The binder covers a long helix of its target, an MPN domain-containing protein, and reaches across to a second helix and the edges of nearby strands. Much of this surface is hydrophobic, with charged side chains scattered along its margins.

The target sequence is: MVVRDDLGRYSFRGKQTEQDILGVAEDILLRRLDRLGTMTSPTESAAFLRMRLAHLPHEEFHAVWLDNRHRVLTVESVARGTIDSATIHVREVVKSALRWNAAAVIFAHNHPSGDAEPSSADRAITRQLKEALTLVEVRVLDHIVVANGGTVSLAQRGWC

The starting design, a 94-residue minibinder with three helices, is: SEAEEREIERILAEIRELLAAVEAVLDAYERQRGGPSPGLRGMRAAVRESLRQAEEFARERGRTVAQARALENHIIMFLLEAVPPAKEESRRRQ

Backbone model:
Amino acid sequence: MVVRDDLGRYSFRGKQTEQDILGVAEDILLRRLDRLGTMTSPTESAAFLRMRLAHLPHEEFHAVWLDNRHRVLTVESVARGTIDSATIHVREVVKSALRWNAAAVIFAHNHPSGDAEPSSADRAITRQLKEALTLVEVRVLDHIVVANGGTVSLAQRGWC
Amino acid sequence: SEAEEREIERILAEIRELLAAVEAVLDAYERQRGGPSPGLRGMRAAVRESLRQAEEFARERGRTVAQARALENHIIMFLLEAVPPAKEESRRRQ
Repeated sequence: MVVRDDLGRYSFRGKQTEQDILGVAEDILLRRLDRLGTMTSPTESAAFLRMRLAHLPHEEFHAVWLDNRHRVLTVESVARGTIDSATIHVREVVKSALRWNAAAVIFAHNHPSGDAEPSSADRAITRQLKEALTLVEVRVLDHIVVANGGTVSLAQRGWC
Repeated sequence: SEAEEREIERILAEIRELLAAVEAVLDAYERQRGGPSPGLRGMRAAVRESLRQAEEFARERGRTVAQARALENHIIMFLLEAVPPAKEESRRRQ
């Protein structure tokens, strides 16, 4: 058993497993993430996603799940490959939103070509996801397209 | 500016403290069991890579507070991916 005292120090009672220790590591990480959530903004989200996505050699579609205070709950890879209705399964995205108990989401994907301009398919899937998530009271705040050297916000374009 | 550099250094110190805290838990377990634990290898690799990224950022010119905060969030999420169940299930949704 792992015990956390009032000073945040961890101690072990009896035998521990590797999973128990990884659970402690997870607790440390989640507590830090919770402290950071009050500092999350569109600008910080864009910078974070640019860092994660900009250098990938293929397209990936990610969801940043947020709570009611717009703190980051998790960042999830939703799809890999060409971004459209055939690769983004709206039902699965809705299930994830509910599993994480999200109140809001920011979507992001990259363009390996280096051109951040959103395609018509990008706009269509964003609209579709927004419609579905609205029904379950999850707000789509933005969809950010990331390319080397730049980002484009669909919300700023009025397309989200 | 001096205020921005001070904030960046504060964020870097917090990143290093986080990585040290995670590593200390792994070290304590392996010390008690009397040797390396293969099941913790993924987390140790993730901690090592995260430290490399933090030190690379520390040496960059033109870095910003927003980039430092983005790095901290990235490192937390990267390390969380080294912990099974919730992240494994999310990845499988692809």

All structures and binding effects here are computed rather than measured, and they may be mistaken. Each trial makes one substitution in the best design so far.

Binder G39, in the second helix, hydrogen-bonds through its backbone to target E18. Should G39A be a priority when choosing which binders to make? Not especially, as predicted binding is about the same. The alanine rests against E18 in place of that bond, while binder Y29 and R33 make new polar contacts with the glutamate. These changes may offset one another, and the glycine stays.

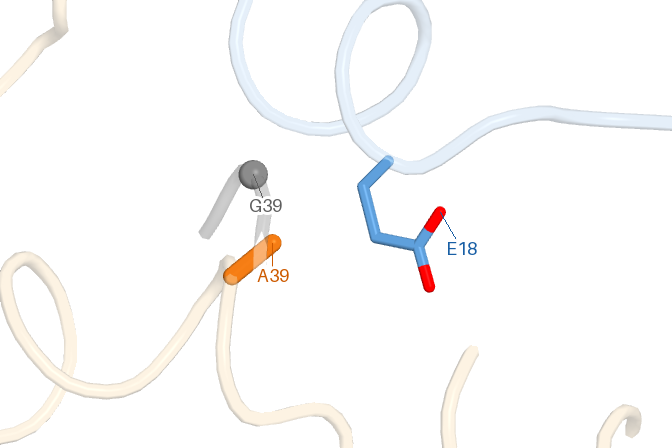
G39A beside target E18, with the old side chain in gray, the new one in orange and target residues in blue. Here and below, any dashes link polar atoms that lie close in one sampled model; a bond that most other predictions lack is treated as absent in the text.

In the binder's third helix, L80 lies against target E26, L29 and L30. Is the L80Y variant a stronger binder than the best design so far, or a weaker one? A weaker one, by prediction. The model cannot place this variant reliably, so its contacts are uncertain. A long, polar-tipped ring may fit poorly where leucine sits, but that is a guess.

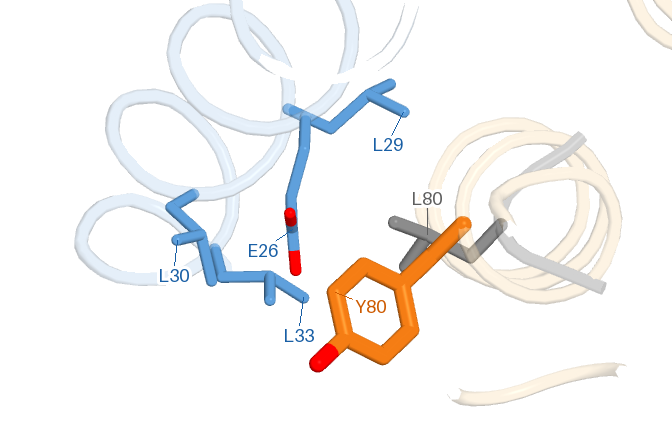
L80Y with target E26, L29, L30 and L33.

Binder E17, in the first helix, only grazes target R32. True or false: E17D would favor binding? False; computed binding is essentially unaffected. The shorter aspartate makes no lasting contact with the target, and there was apparently little to lose.

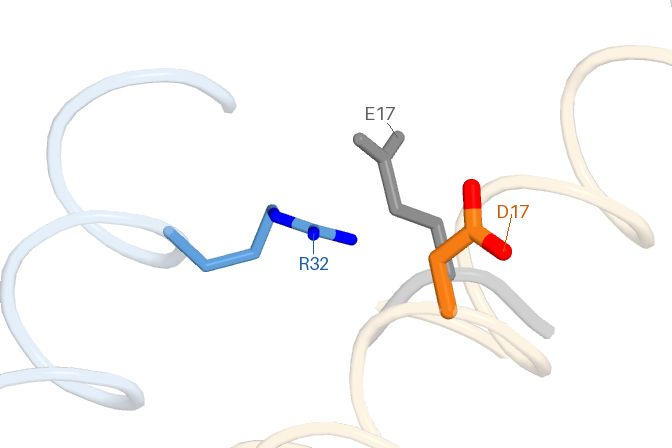
E17D near target R32.

M77, in the binder's third helix, touches target L33 and T74. Is M77F predicted to improve on the best design so far? Yes, by a large margin. Phenylalanine keeps both contacts and adds target F48 and V72, bridging the two helices and the strand beside them. A broad, rigid ring probably fills this mostly hydrophobic hollow better than a slender, flexible methionine. M77F is carried forward.

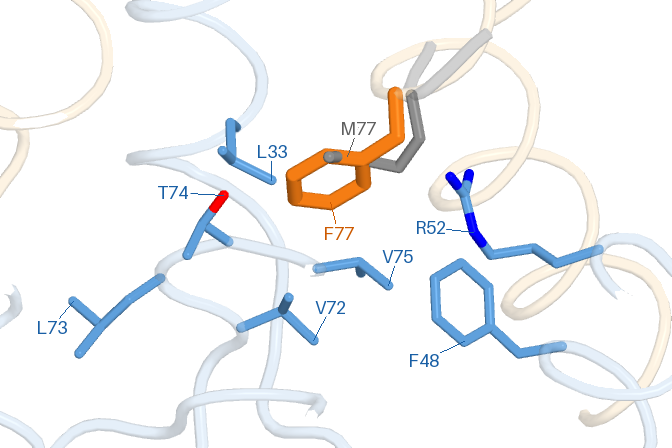
M77F among target L33, F48, R52, V72, L73, T74 and V75.

One turn away, binder H74 leans on target F48 and M51. Would H74Y hurt the binder's grip? Yes, it is predicted to weaken it greatly. Tyrosine keeps F48 and hydrogen-bonds to target R52, but leaves M51. Binder A66, R69 and A70 also lose contacts along that same target helix. The longer ring may be levering the helices apart, at a cost the new bond cannot repay.

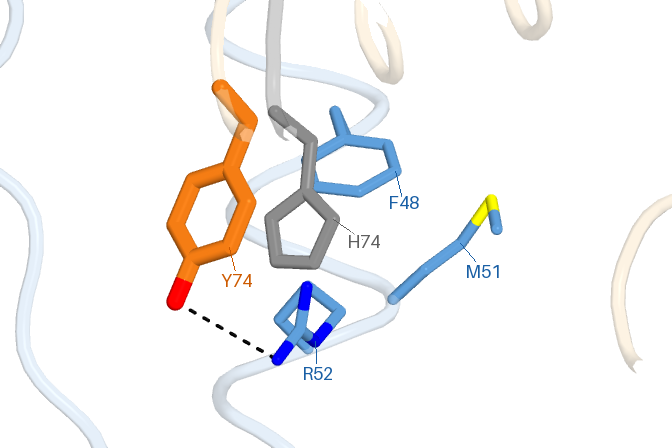
H74Y with target F48, M51 and R52.

Binder L18, in the first helix, sits against target L29 and R32. Could L18W cost the binder some of its grip? Yes, the modelled grip loosens sharply. Tryptophan touches the same two residues, but binder E14 loses its backbone hydrogen bond to R32, and binder V22 slides from target L29 to I28. The bulky ring seems to displace its own helix without finding any new partner.

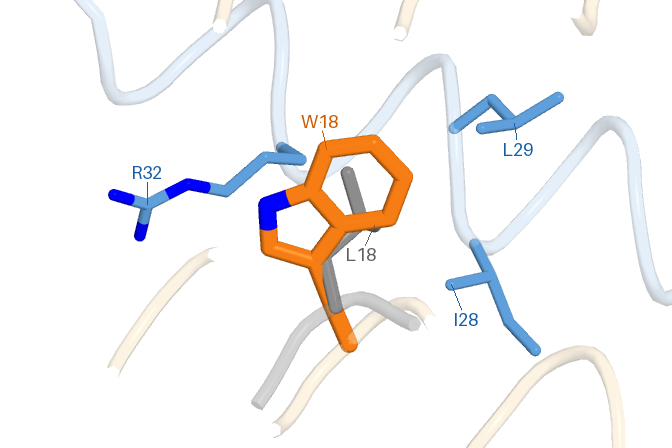
L18W with target I28, L29 and R32.

E72, in the binder's third helix, rests on target L36, close to target R32. Does E72Y deserve a place among the binders to make? No, predicted binding falls. Tyrosine still touches L36, but the salt bridge between binder E14 and R32 disappears. Removing a negative charge and adding a ring may unsettle the arginine's surroundings.

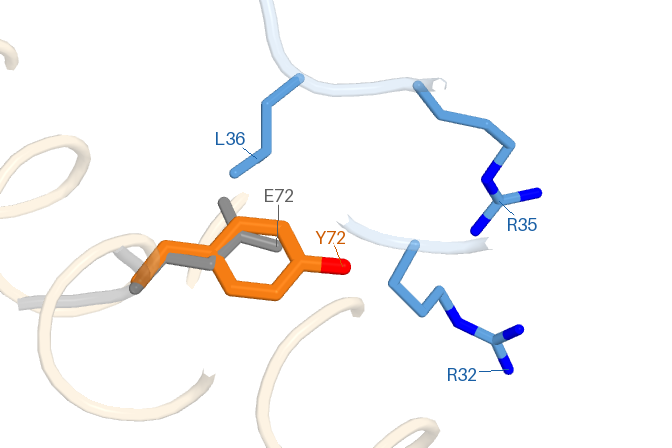
E72Y with target R32, R35 and L36.

Binder I76, in the middle of the third helix, contacts target R32, L33 and L36. Which describes the I76P variant, a stronger binder or a weaker one? A much weaker one, the prediction says. Proline reaches only L33, and binder A66 and R69 lose contacts with target T43 and E44. Proline offers less hydrophobic surface and lacks the backbone hydrogen a helix needs, so it probably harms both the local fit and the helix itself.

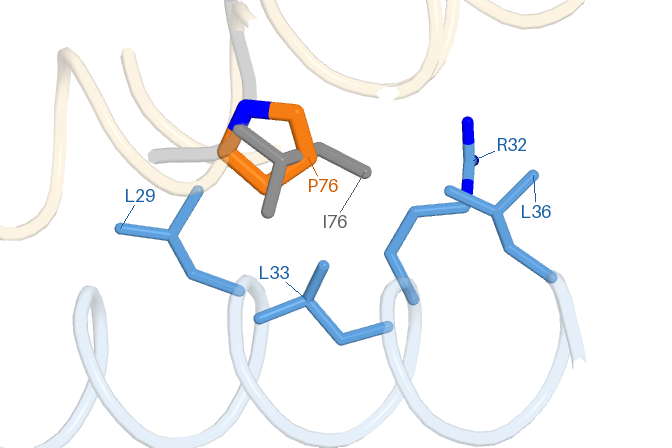
I76P with target L29, R32, L33 and L36, the old binder overlaid on the new pose.

L40, in the binder's second helix, nestles against target E18, I21 and L22. True or false: L40A would favor binding? False; it is expected to disfavor binding strongly. Alanine hardly reaches E18 and L22, and binder S37 and M43 lose their packing against those residues too. The leucine appears to anchor this end of the interface, with a reach that a methyl group cannot match.

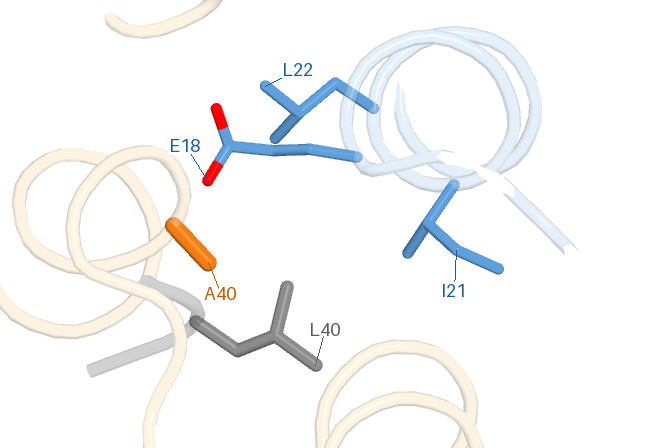
L40A with target E18, I21 and L22.

Q94, the binder's last residue, has no lasting contact with the target. Is Q94H predicted to be an improvement? No, the two designs are roughly equal. Histidine makes no lasting contact either, which likely explains the indifference.

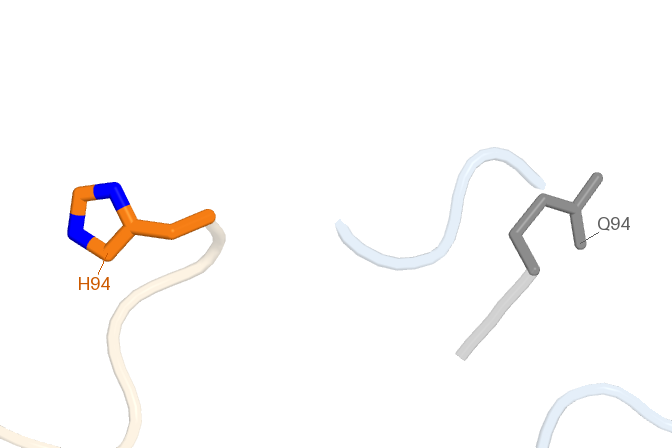
Q94H, with the old binder overlaid on the new pose and no target residue close enough to draw.

In the binder's first helix, E14 holds target R32 through both a backbone hydrogen bond and a salt bridge. Would E14D hurt the binder's grip? No, predicted binding holds steady. Aspartate keeps the backbone bond and gives up the salt bridge. That bridge therefore seems dispensable, and its loss alone probably does not explain the E72Y result. The glutamate stays.

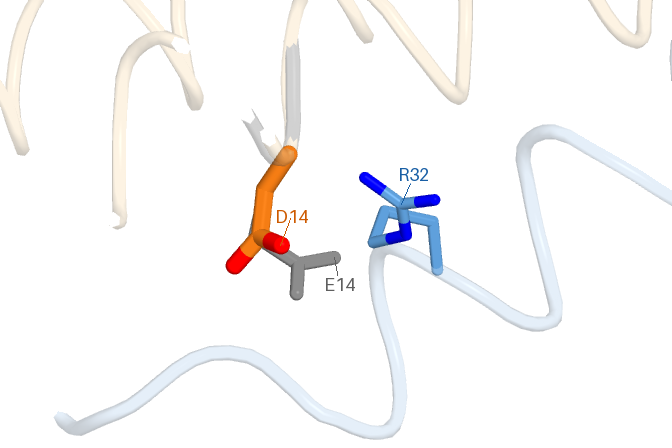
E14D beside target R32.

Binder N73, in the third helix, touches only target F48. Could N73F cost the binder some of its grip? No, the modelled grip tightens. Phenylalanine keeps F48 and adds target L33, L36, T38 and M39, reaching into the loop between the two helices. These largely hydrophobic surroundings probably suit a ring better than a small polar amide. N73F joins M77F in the best design so far.

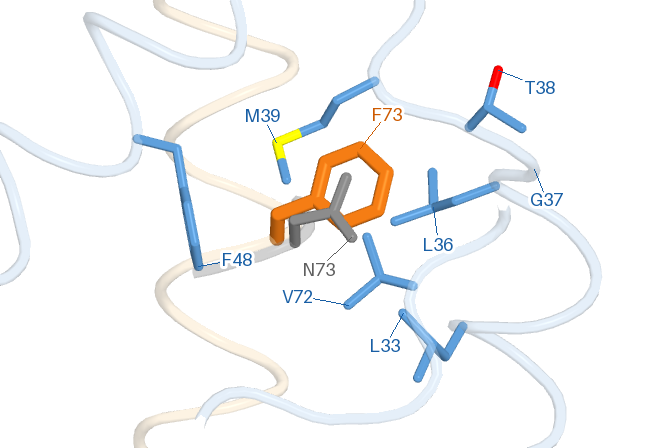
N73F among target L33, L36, G37, T38, M39, F48 and V72.

Earlier in the same helix, binder Q67 brushes target A47 and M51. Should Q67E be prioritized? There is no particular reason to, since computed binding is about unchanged. Glutamate brushes the same pair, and the position seems too peripheral for the added charge to matter.

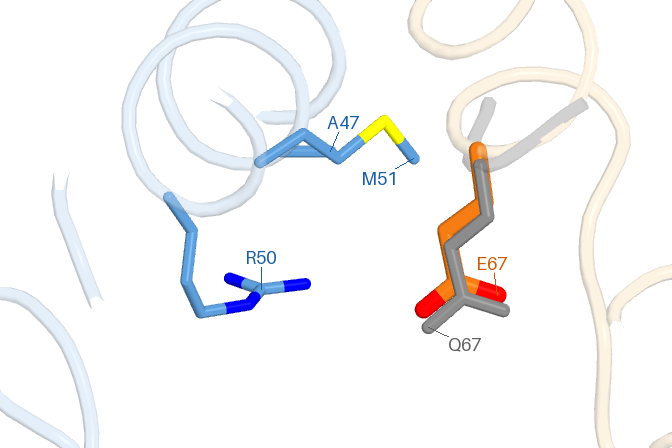
Q67E near target A47, R50 and M51.

Binder R33, toward the end of the first helix, makes no persistent contact with the target. Is the R33P variant a stronger binder or a weaker one? Neither; it is predicted to bind equivalently. Proline also stays clear of the target, though binder F73 picks up target V72. A helix end away from the interface presumably tolerates proline better than position 76 does.

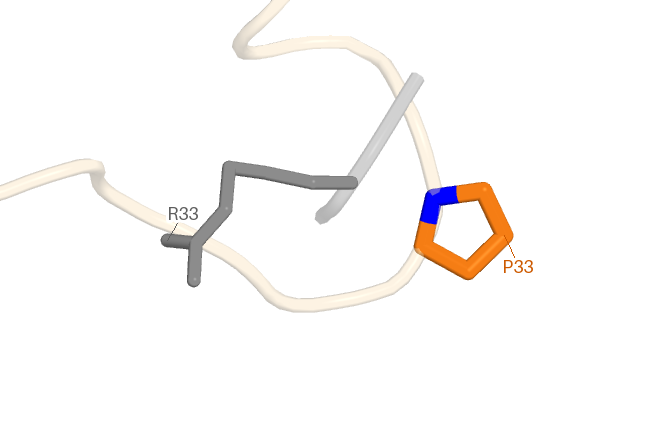
R33P, with no target residue close enough to draw.

In the best design so far, binder I76 fits against target L29, R32, L33 and L36. True or false: I76Y would favor binding? False; the prediction is that it disfavors binding. Tyrosine hydrogen-bonds to the backbone of L29 and keeps the three leucines, but drops R32. Binder F73 and F77 both lose L33, which suggests that the new ring crowds them out. Taken with I76P, this points to a site that prefers a medium-sized aliphatic side chain in an intact helix.

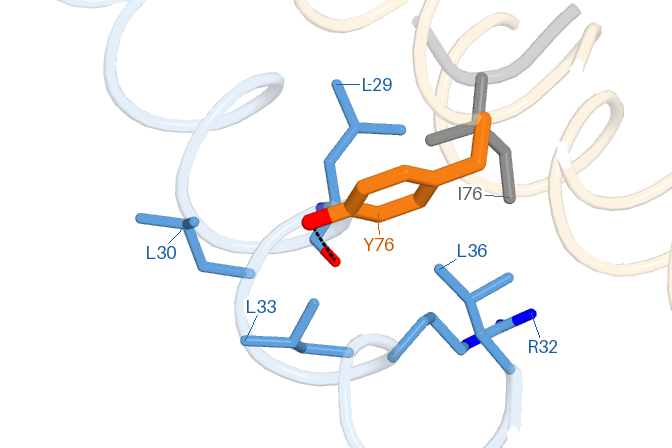
I76Y with target L29, L30, R32, L33 and L36.

L26, in the binder's first helix, makes only glancing contact with target I21. Is L26I expected to improve on the best design so far? No, it comes out about level. Isoleucine has the same size and makes the same faint contact, so the target likely sees little difference.

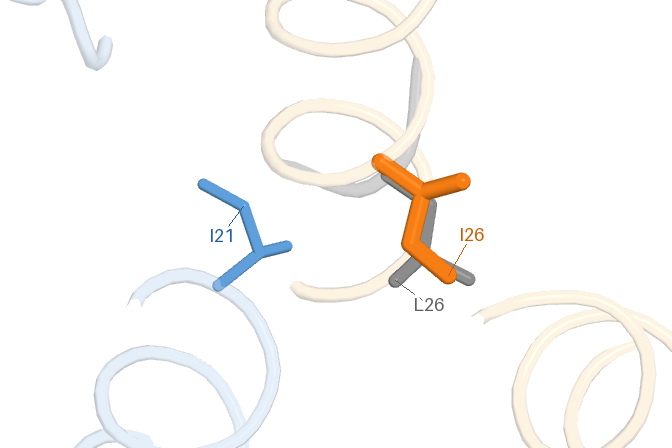
L26I near target I21.

One turn earlier, binder V22 rests on target L29. Would V22M hurt the binder's grip? No, binding should hold steady in the model. Methionine extends to target A25 and I28 as well, while binder L80 loses target E26. That loss, or the cost of ordering a flexible side chain, may cancel the wider contact. The valine stays.

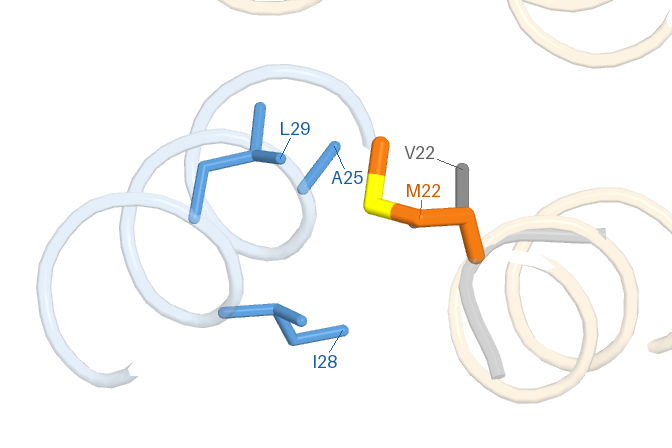
V22M with target A25, I28 and L29.

The best design overall carries M77F and N73F. It is predicted to bind far better than the starting design, and its interface is modelled with confidence.

Its sequence is: SEAEEREIERILAEIRELLAAVEAVLDAYERQRGGPSPGLRGMRAAVRESLRQAEEFARERGRTVAQARALEFHIIFFLLEAVPPAKEESRRRQ

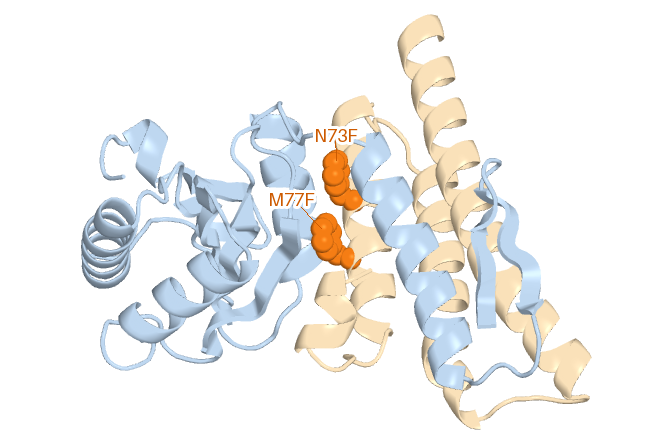
The final complex, with the target in pale blue, the binder in pale orange and the side chains that differ from the start as orange spheres.

For this target, the predictions favor filling the hydrophobic patch around target L33 and F48. Phenylalanines at binder positions 73 and 77 do so, one reaching toward target M39 and the other toward the strand at T74. Around them, the models prefer the existing, more compact side chains: histidine at binder 74 against target F48 and M51, isoleucine at 76 against L33 and L36, and leucines at 18 and, less certainly, 80 against L29. Binder L40 supplies the hydrophobic reach to target I21 and L22, and glutamate is favored over tyrosine at binder 72, beside target R32.

The predictions argue against large rings at binder 18, 72, 74, 76 and 80, against trimming L40 to alanine, and against proline in the middle of the third helix. Binder positions 14, 17, 22, 26, 33, 39, 67 and 94 accept the substitutions tried with no clear gain. Added bulk appears to pay where it fills open hydrophobic space and leaves the neighboring contacts in place.